Biochemist: What surface of the target does this antibody Fv cover?

Structural biologist: A largely helical patch, with some adjoining loops, on a dihydroneopterin aldolase/epimerase domain-containing protein from Oxalobacteraceae. Every structure and outcome here is computed, and none is measured in a lab.

Biochemist: Here is the target sequence: MDTRVISWTIEVADINTQLRVGIWDHEREFQPIRINLSLRAIAPAFPDTIEDCLNYQPICRWITEEWPKQPHTPLLETKMRELMTFVFNFDARVEWVDLAISKPTAISEAYGVGIRMALSRADFEVAFRQSVVAPSVVRHLNNAVLSL

And the starting design: VH: QVQLQQSDAELVKPGASVKISCKASGYLSTFYNTHWVKQKPEQGLEWIGYIFPLIGKTKYNEKFKGKATLTADKSSSTAYMQLNSLTSEDSAVYFCKMSLVDYWGQGTTLTVSS VL: DIVMTQSQKFMSTSLGNRVSVTCKASQNVRKRLAWFQQKPGQSPKTLIYSASRRVSGVPDRFTGSGSGTDFTLTINNVQSEDLAEYFCQQDFNEPLTFGGGTKLEIK

This is the structural model for those sequences.
């Protein structure tokens, strides 16, 4: 068996879902959310079977079908944490994730407003290793812009 | 803080099955893989496998395929390991552990005696 | 399977000394290596992850080093509570595998 491994990039461009996220009353209902996900995963240089490669379909299905079922969160950063954690824990071969989450309809003058984060597995573990904490308290004055 | 609470010690006869539980507390606990590890007295540690509760994804050490079955209940944040066709070689302490979180369960001692 | 080898099963030292526990992987595991401490009758406790990153609350006299195939856990200023068994583990490739352990004794 060829033991050479390299890092493959998987791109999930402009996948759309609906989430309950944000501090405003109307944001307790579903709103459109646009996701851009890029990840690097270790695989053999010459894959022989489907199992040699990371299957991205379950990730996409979870984003569109299951993630919307998670509870409402006031901050988009909480949704970022949820999806980052999901992707890294989905498969140990994931080395790096670049994730953008945006609200395409929050500001009519913008194509979308949101947040972006990129982490290596090592940095993800530092950032989130002691990360099982209660959801953030809603802060209307200081967090209003972040929730748009 | 996250805590992992495992079910109590078991004394069973050869040929039986047992189901060991591991309950996690804390936010996002279901977003982490639950690993299972076997330790025989005065011996090393063996990785059995893991389950990712959100999607039910499992991976097994080939040595434990057919011996162990991993399941999870997302609503209770509880992972389970069933061990089948027990023999004296299955007598050990079994630990659960969450990946990315520095917590091990307290261990469940399984004794298989004739 | 990636074999993790801890060549010394036993080590003896005196209080205040420096000891090094070694771990060798049969294949390159990059920095995907953890060190665990297990005291008699207790669950393992993670000391080091990602080869060199200390878990919060672990004394800074514990340091991890190495990458690829050769890894070292160094315990400076050994204390009586460091009497334990120490295991390495790789999580680079499945199955996840542990080293055989190194028992540290205080003489």
């Amino acid at each position: 068996m060829d033991t050479r491994v390299i890092s493959w990039t998987i791109e999930v461009a402009d996948i759309n879902t609906q989430l309950r996220v944000g501090i405003w009353d109307h944001e307790r209902e579903f709103q459109p959310i646009r996701i851009n996900l890029s990840l690097r995963a270790i695989a053999p240089a010459f894959p022989d079977t489907i199992e040699d490669c990371l299957n991205y379909q379950p990730i996409c299905r979870w984003i569109t079908e299951e993630w919307p079922k998670q509870p409402h969160t006031p901050l988009l950063e909480t949704k970022m944490r949820e999806l980052m954690t999901f992707v890294f824990n989905f498969d140990a071969r994931v080395e790096w994730v670049d994730l953008a989450i945006s609200k395409p309809t929050a500001i009519s003058e913008a194509y979308g407003v949101g947040i972006r984060m990129a982490l290596s597995r090592a940095d993800f573990e530092v950032a989130f290793r002691q990360s099982v904490v209660a959801p953030s308290v809603v802060r209307h004055l200081n967090n209003a812009v972040l929730s748009l | 803080q996250v805590q992992l609470q495992q079910s109590d010690a078991e004394l069973v006869k050869p040929g039986a099955s047992v189901k060991i539980s591991c309950k996690a507390s804390g936010y996002l606990s279901t977003f982490y893989n639950t690993h299972w590890v076997k330790q025989k007295p005065e011996q090393g540690l063996e990785w059995i496998g893991y389950i990712f509760p959100l999607i039910g994804k499992t991976k097994y050490n080939e040595k434990f395929k057919g011996k162990a079955t991993l399941t999870a209940d997302k609503s209770s944040s509880t992972a389970y390991m069933q061990l089948n066709s027990l023999t004296s070689e299955d007598s050990a302490v079994y630990f659960c552990k969450m990946s990315l979180v520095d917590y091990w369960g307290q261990g469940t001692t399984l004794t298989v005696s004739s | 399977d990636i074999v993790m080898t801890q060549s010394q099963k036993f080590m003896s030292t005196s209080l205040g000394n420096r000891v090094s526990v070694t771990c060798k992987a049969s294949q390159n595991v990059r920095k995907r290596l953890a060190w665990f401490q297990q005291k008699p009758g207790q669950s393992p406790k993670t000391l080091i992850y990602s080869a060199s990153r200390r878990v919060s609350g672990v004394p800074d006299r514990f340091t991890g080093s190495g990458s690829g195939t050769d890894f070292t856990l160094t315990i400076n200023n050994v204390q009586s509570e460091d009497l334990a068994e120490y295991f390495c583990q790789q999580d680079f490739n499945e199955p996840l595998t542990f080293g055989g352990g190194t028992k540290l004794e205080i003489k």

Numbering runs sequentially along each chain. HC and LC mark the antibody's heavy and light chains, and residues without either label belong to the target. What does HC L28Y do?

Structural biologist: It is predicted to strengthen binding. In the first heavy-chain loop, HC Leu28 rests against Arg81. The tyrosine instead hydrogen-bonds to Glu82 and lies along Val132, Ala134 and Pro135, with a backbone bond to Val132. A ring with a polar tip seems to suit this partly acidic spot. This becomes the working design.

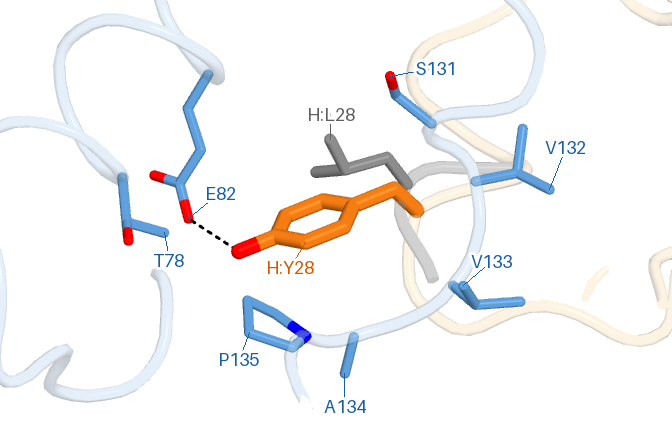
HC L28Y near target Glu82 and Val132 to Pro135, with the old side chain gray, the new one orange and target residues blue. These views use one predicted model apiece and draw its polar contacts as dashes; a bond that most other predictions lack is treated as absent in the text.

Biochemist: What about HC F52E/S99G?

Structural biologist: Predicted binding is sharply reduced, and the variant has no reliable pose. HC Phe52 normally sits against Phe86, Asn89 and Phe90, while HC Ser99 only grazes Asn89. A charge beside two aromatic rings is a plausible cause, though the glycine could also loosen the third heavy-chain loop.

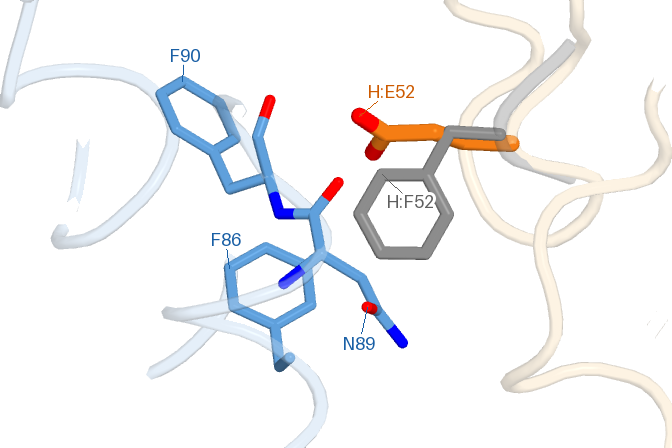
HC F52E laid onto the earlier design's pose, beside target Phe86, Asn89 and Phe90.

Biochemist: And HC Y28V/F31L with LC Y49G?

Structural biologist: That is expected to hurt badly. HC Val28 makes no lasting contact, HC Leu31 loses the phenylalanine's reach to Trp62 and Gln70, and LC Gly49 gives up the tyrosine's packing on Glu125 and Arg129. Three rings disappear together, so the blame can't be divided.

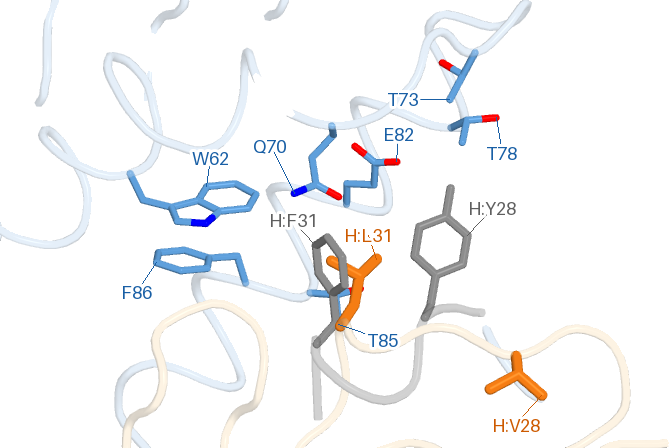
HC F31L and Y28V with target Trp62, Gln70, Thr78, Glu82, Thr85 and Phe86.

Biochemist: How does HC F31Y/L100F fare?

Structural biologist: It is predicted to stabilize the complex. HC Tyr31 stays against Trp62 and Thr85, adds Phe86, and hydrogen-bonds to Gln70 and Glu82. In the third loop, HC Leu100 touches just Phe124 and Glu125, whereas phenylalanine also reaches Phe88, Asn89 and Arg121 and makes a backbone bond to Arg129. Either replacement could account for the gain, which comes despite lost backbone bonds to Val132. Both join the working design.

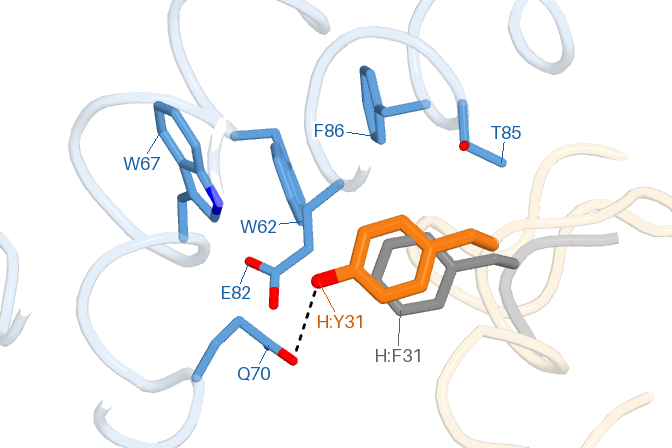
HC F31Y among target Trp62, Gln70, Glu82, Thr85 and Phe86.

Biochemist: What happens with HC Y32N?

Structural biologist: Predicted binding is essentially unchanged. HC Tyr32 lies against Thr85, Asn89 and Phe128, while the asparagine contacts only Asn89 but hydrogen-bonds to it. That bond, with new backbone bonds from the third loop to Gln130, may offset the lost packing. The working design keeps its tyrosine.

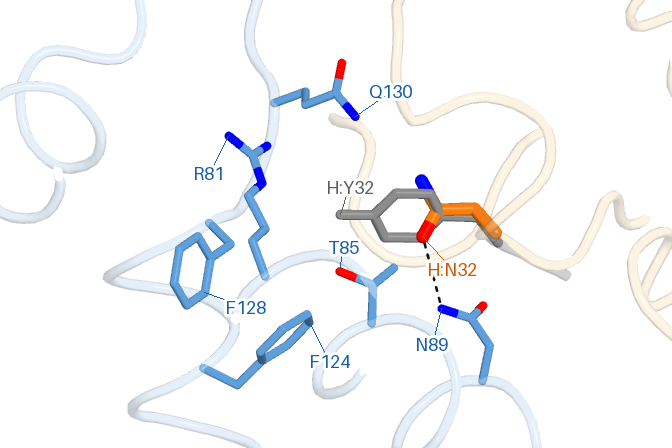
HC Y32N near target Thr85, Asn89 and Phe128.

Biochemist: Take HC Y27T/Y28D/F52W.

Structural biologist: This variant is predicted to weaken binding greatly. HC Tyr27 packs against Thr78 and hydrogen-bonds to Glu82, and HC Tyr28 now leans on Arg81 and Glu82. Their replacements lose all of that, and the aspartate may be repelled by Glu82. HC Trp52 keeps the same partners as phenylalanine, so I suspect the missing tyrosines.

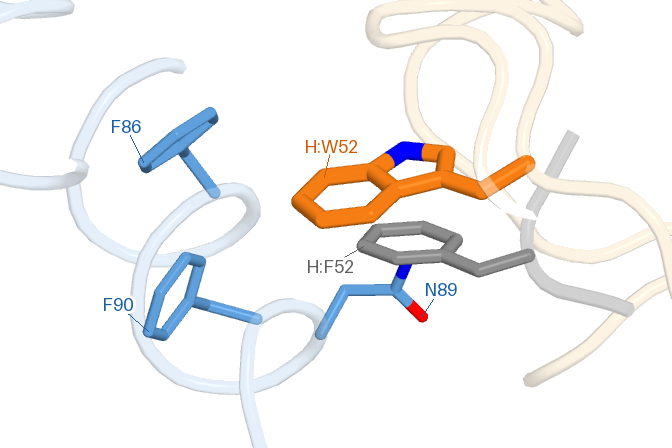
HC F52W against target Phe86, Asn89 and Phe90.

Biochemist: What does LC F92L do?

Structural biologist: It leaves predicted binding about where it was. LC Phe92, in the third light-chain loop, rests on Ile42 in a target strand, and leucine scarcely reaches it. That contact apparently contributes little. The replacement isn't kept.

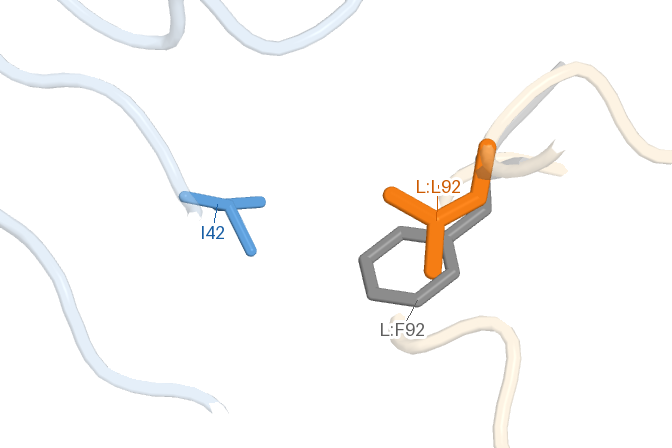
LC F92L beside target Ile42.

Biochemist: And HC Y32R?

Structural biologist: It is predicted to destabilize the complex severely. The tyrosine's packing on Thr85, Asn89 and Phe128 is gone, and the arginine's positive charge ends up near Arg81. Since asparagine is tolerated here, repulsion or poor fit is a likelier explanation than the loss of the ring.

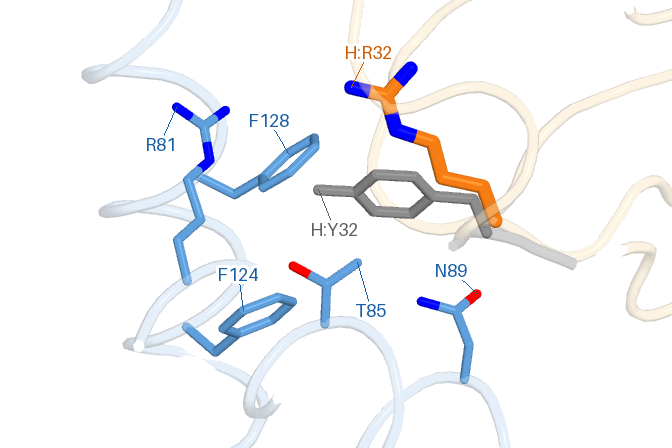
HC Y32R near target Arg81, Thr85, Asn89 and Phe128.

Biochemist: What about HC Y27V/Y28R/S99N?

Structural biologist: Predicted binding is much reduced. HC Arg28 gains a salt bridge with Glu82 and a hydrogen bond to Gln70, and HC Asn99 bonds to Asn89. However, the tyrosines' packing on Thr78, Arg81 and Glu82 is lost, as is the hydrogen bond from HC Tyr27, and HC Tyr31 leaves Phe86. Attractive new polar contacts seem unable to make up for that.

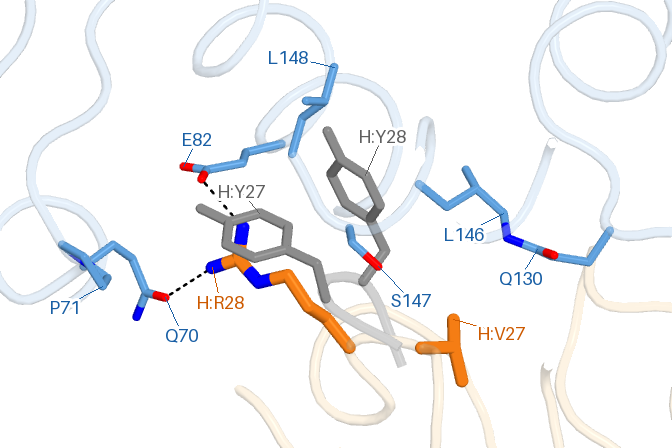
HC Y28R and Y27V with target Gln70, Glu82 and Gln130.

Biochemist: How about HC Y28Q/Y31I with LC R32Y?

Structural biologist: That is expected to hurt a great deal, and no trustworthy pose emerges. It removes two tyrosines that contact Glu82, along with LC Arg32, which packs against Arg121 despite their like charges and bonds to the Ala92 backbone. Without a pose, I can't say which loss matters most.

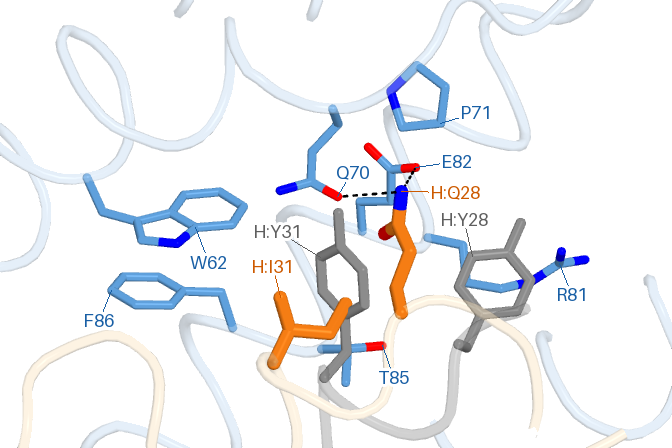
HC Y31I and Y28Q with target Trp62, Gln70, Arg81, Glu82 and Phe86.

Biochemist: What does HC L54Y do?

Structural biologist: It is predicted to weaken binding substantially. HC Leu54, in the second loop, sits against Trp62 and Phe86. Tyrosine keeps Trp62 and hydrogen-bonds to Gln70 but loses Phe86, and HC Tyr27 stops packing on Glu82. A compact nonpolar side chain probably fits these two rings better than a long one with a polar tip.

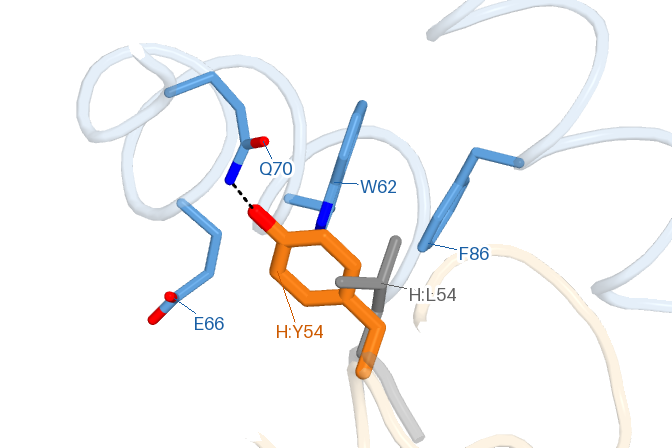
HC L54Y near target Trp62, Gln70 and Phe86.

Biochemist: And HC Y32N/F52L/V101T?

Structural biologist: This combination is expected to help. HC Asn32 again trades broad packing for a hydrogen bond to Asn89. HC Leu52 holds Phe86 and Asn89 but releases Phe90, which HC Lys57 now lies against. HC Thr101 loses the valine's contact with Phe128 and takes over the backbone bond to Arg129 from HC Phe100. Since HC Y32N alone is neutral, the gain probably needs at least one of the others. All three enter the working design.

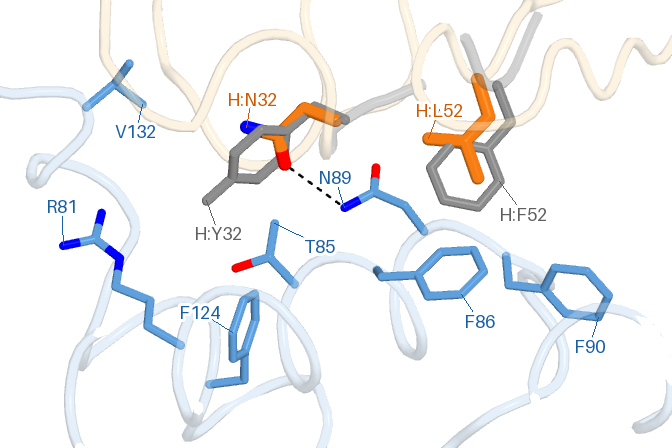
HC Y32N and F52L with target Thr85, Phe86, Asn89 and Phe90.

Biochemist: What happens with HC F100H and LC R32N together?

Structural biologist: They are predicted to destabilize the complex heavily, leaving no dependable pose. Histidine is smaller and more polar than phenylalanine, so it may fill the space by Phe88 and Phe124 poorly. Asparagine may also be too short to keep LC Arg32's contacts with Ala92 and Arg121. The two effects can't be separated.

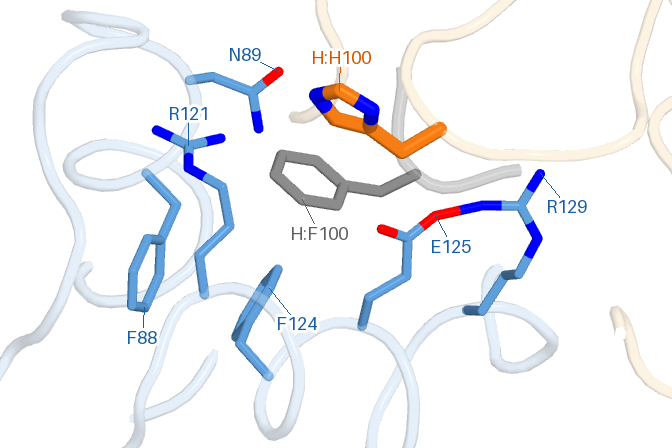
HC F100H laid onto the earlier design's pose, among target Phe88, Asn89, Arg121, Phe124 and Glu125.

Biochemist: Take HC Y50N with LC F92Y.

Structural biologist: Predicted binding is more or less unchanged. HC Tyr50 only brushes Asn89 and Phe90, and asparagine makes no consistent contact. LC Tyr92 rests on Ile42 as phenylalanine does, and HC Asn33 gains a hydrogen bond to Asn89. Both edited positions look peripheral, and neither replacement is kept.

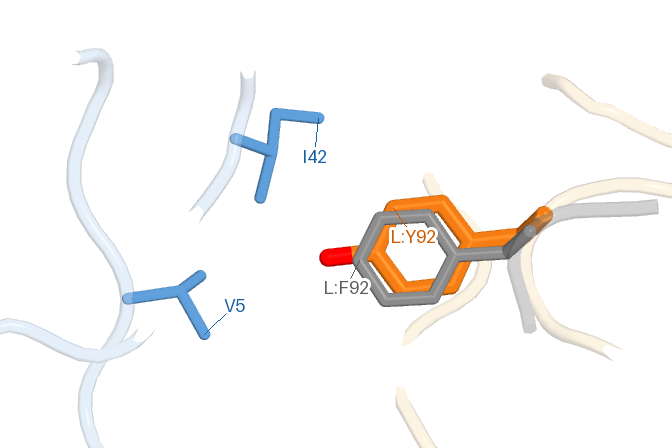
LC F92Y near target Val5 and Ile42.

Biochemist: And HC Y50G/D102T?

Structural biologist: Predicted binding is greatly reduced, with no credible pose. The contacts don't explain it, since HC Tyr50 hardly meets the target and HC Asp102 only skims Arg129 and Gln130. Glycine or threonine might disturb the antibody's own loops, but that is a guess.

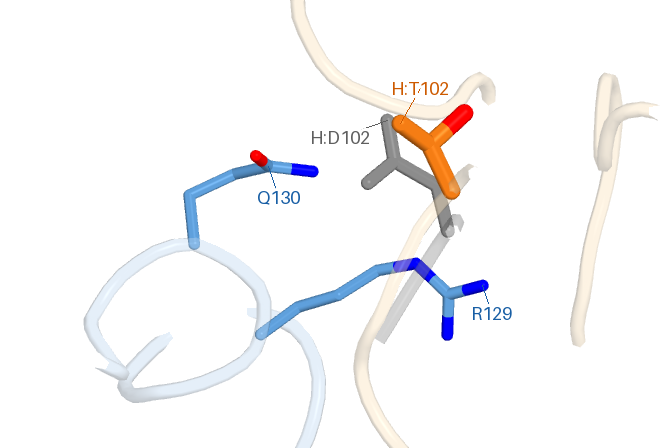
HC D102T laid onto the earlier design's pose, near target Arg129 and Gln130.

Biochemist: What about HC Y28R/L52Y?

Structural biologist: It is expected to hurt considerably. HC Tyr52 reaches Phe90 as well as Phe86 and Asn89, but HC Arg28 finds no stable partner in place of the tyrosine's Arg81 and Glu82. The pose shifts, and HC Tyr27 loses Thr78 and Glu82. Either replacement could drive that movement.

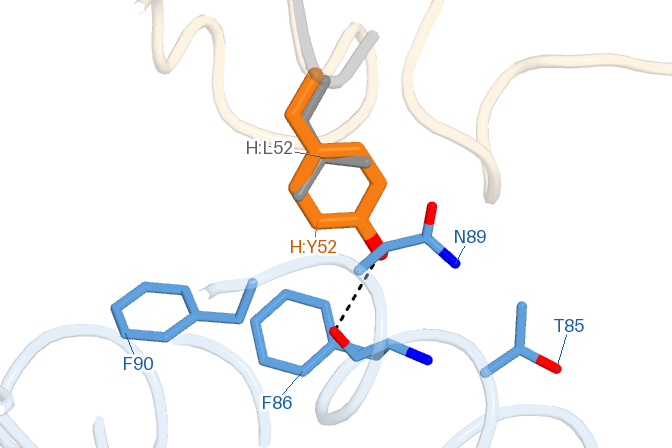
HC L52Y beside target Phe86, Asn89 and Phe90.

Biochemist: Which design comes out best overall?

Structural biologist: The one carrying HC L28Y/F31Y/Y32N/F52L/L100F/V101T, with the light chain unaltered. Its modelled interface is confident, and its predicted binding is far better than the starting design's.

Its sequence is: VH: QVQLQQSDAELVKPGASVKISCKASGYYSTYNNTHWVKQKPEQGLEWIGYILPLIGKTKYNEKFKGKATLTADKSSSTAYMQLNSLTSEDSAVYFCKMSFTDYWGQGTTLTVSS VL: DIVMTQSQKFMSTSLGNRVSVTCKASQNVRKRLAWFQQKPGQSPKTLIYSASRRVSGVPDRFTGSGSGTDFTLTINNVQSEDLAEYFCQQDFNEPLTFGGGTKLEIK

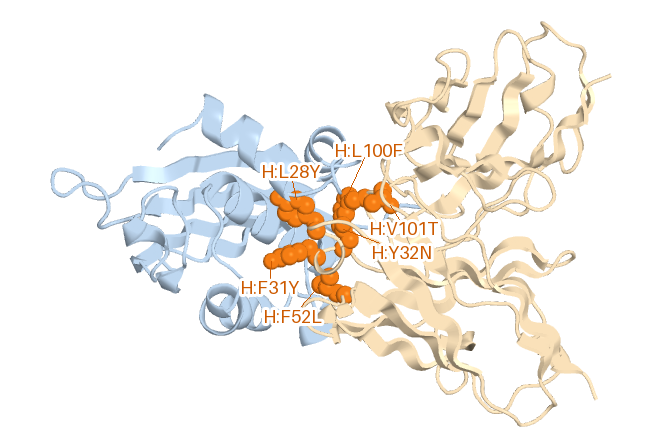
The final complex, with the target pale blue, the binder pale orange and side chains that differ from the start as orange spheres.

Biochemist: So what does this target want from a binder?

Structural biologist: The predictions favor tyrosines around Glu82. HC Tyr27 and Tyr31 pack against that helix and hydrogen-bond to the glutamate, while HC Tyr28 covers Arg81 and Glu82. Beside them, Trp62, Phe86 and Phe90 suit the aliphatic side chains of HC Leu52, Leu54 and Ile55. Asn89 takes hydrogen bonds from HC Asn32 and Asn33, and the patch around Phe88 and Phe124 accommodates the ring of HC Phe100, with HC Thr101 bonding to Arg129 through its backbone. LC Arg32 and Tyr49 add contacts around Arg121 and Glu125, whereas LC position 92 tolerates phenylalanine, leucine or tyrosine.

The clearest things to avoid are arginine at HC position 32, near Arg81, and tyrosine at HC position 54, each predicted to hurt badly alone. The predictions also disfavor removing the tyrosines around Glu82, putting a charge at HC position 52 or making HC position 100 polar, though those lessons come from combined replacements and are less certain.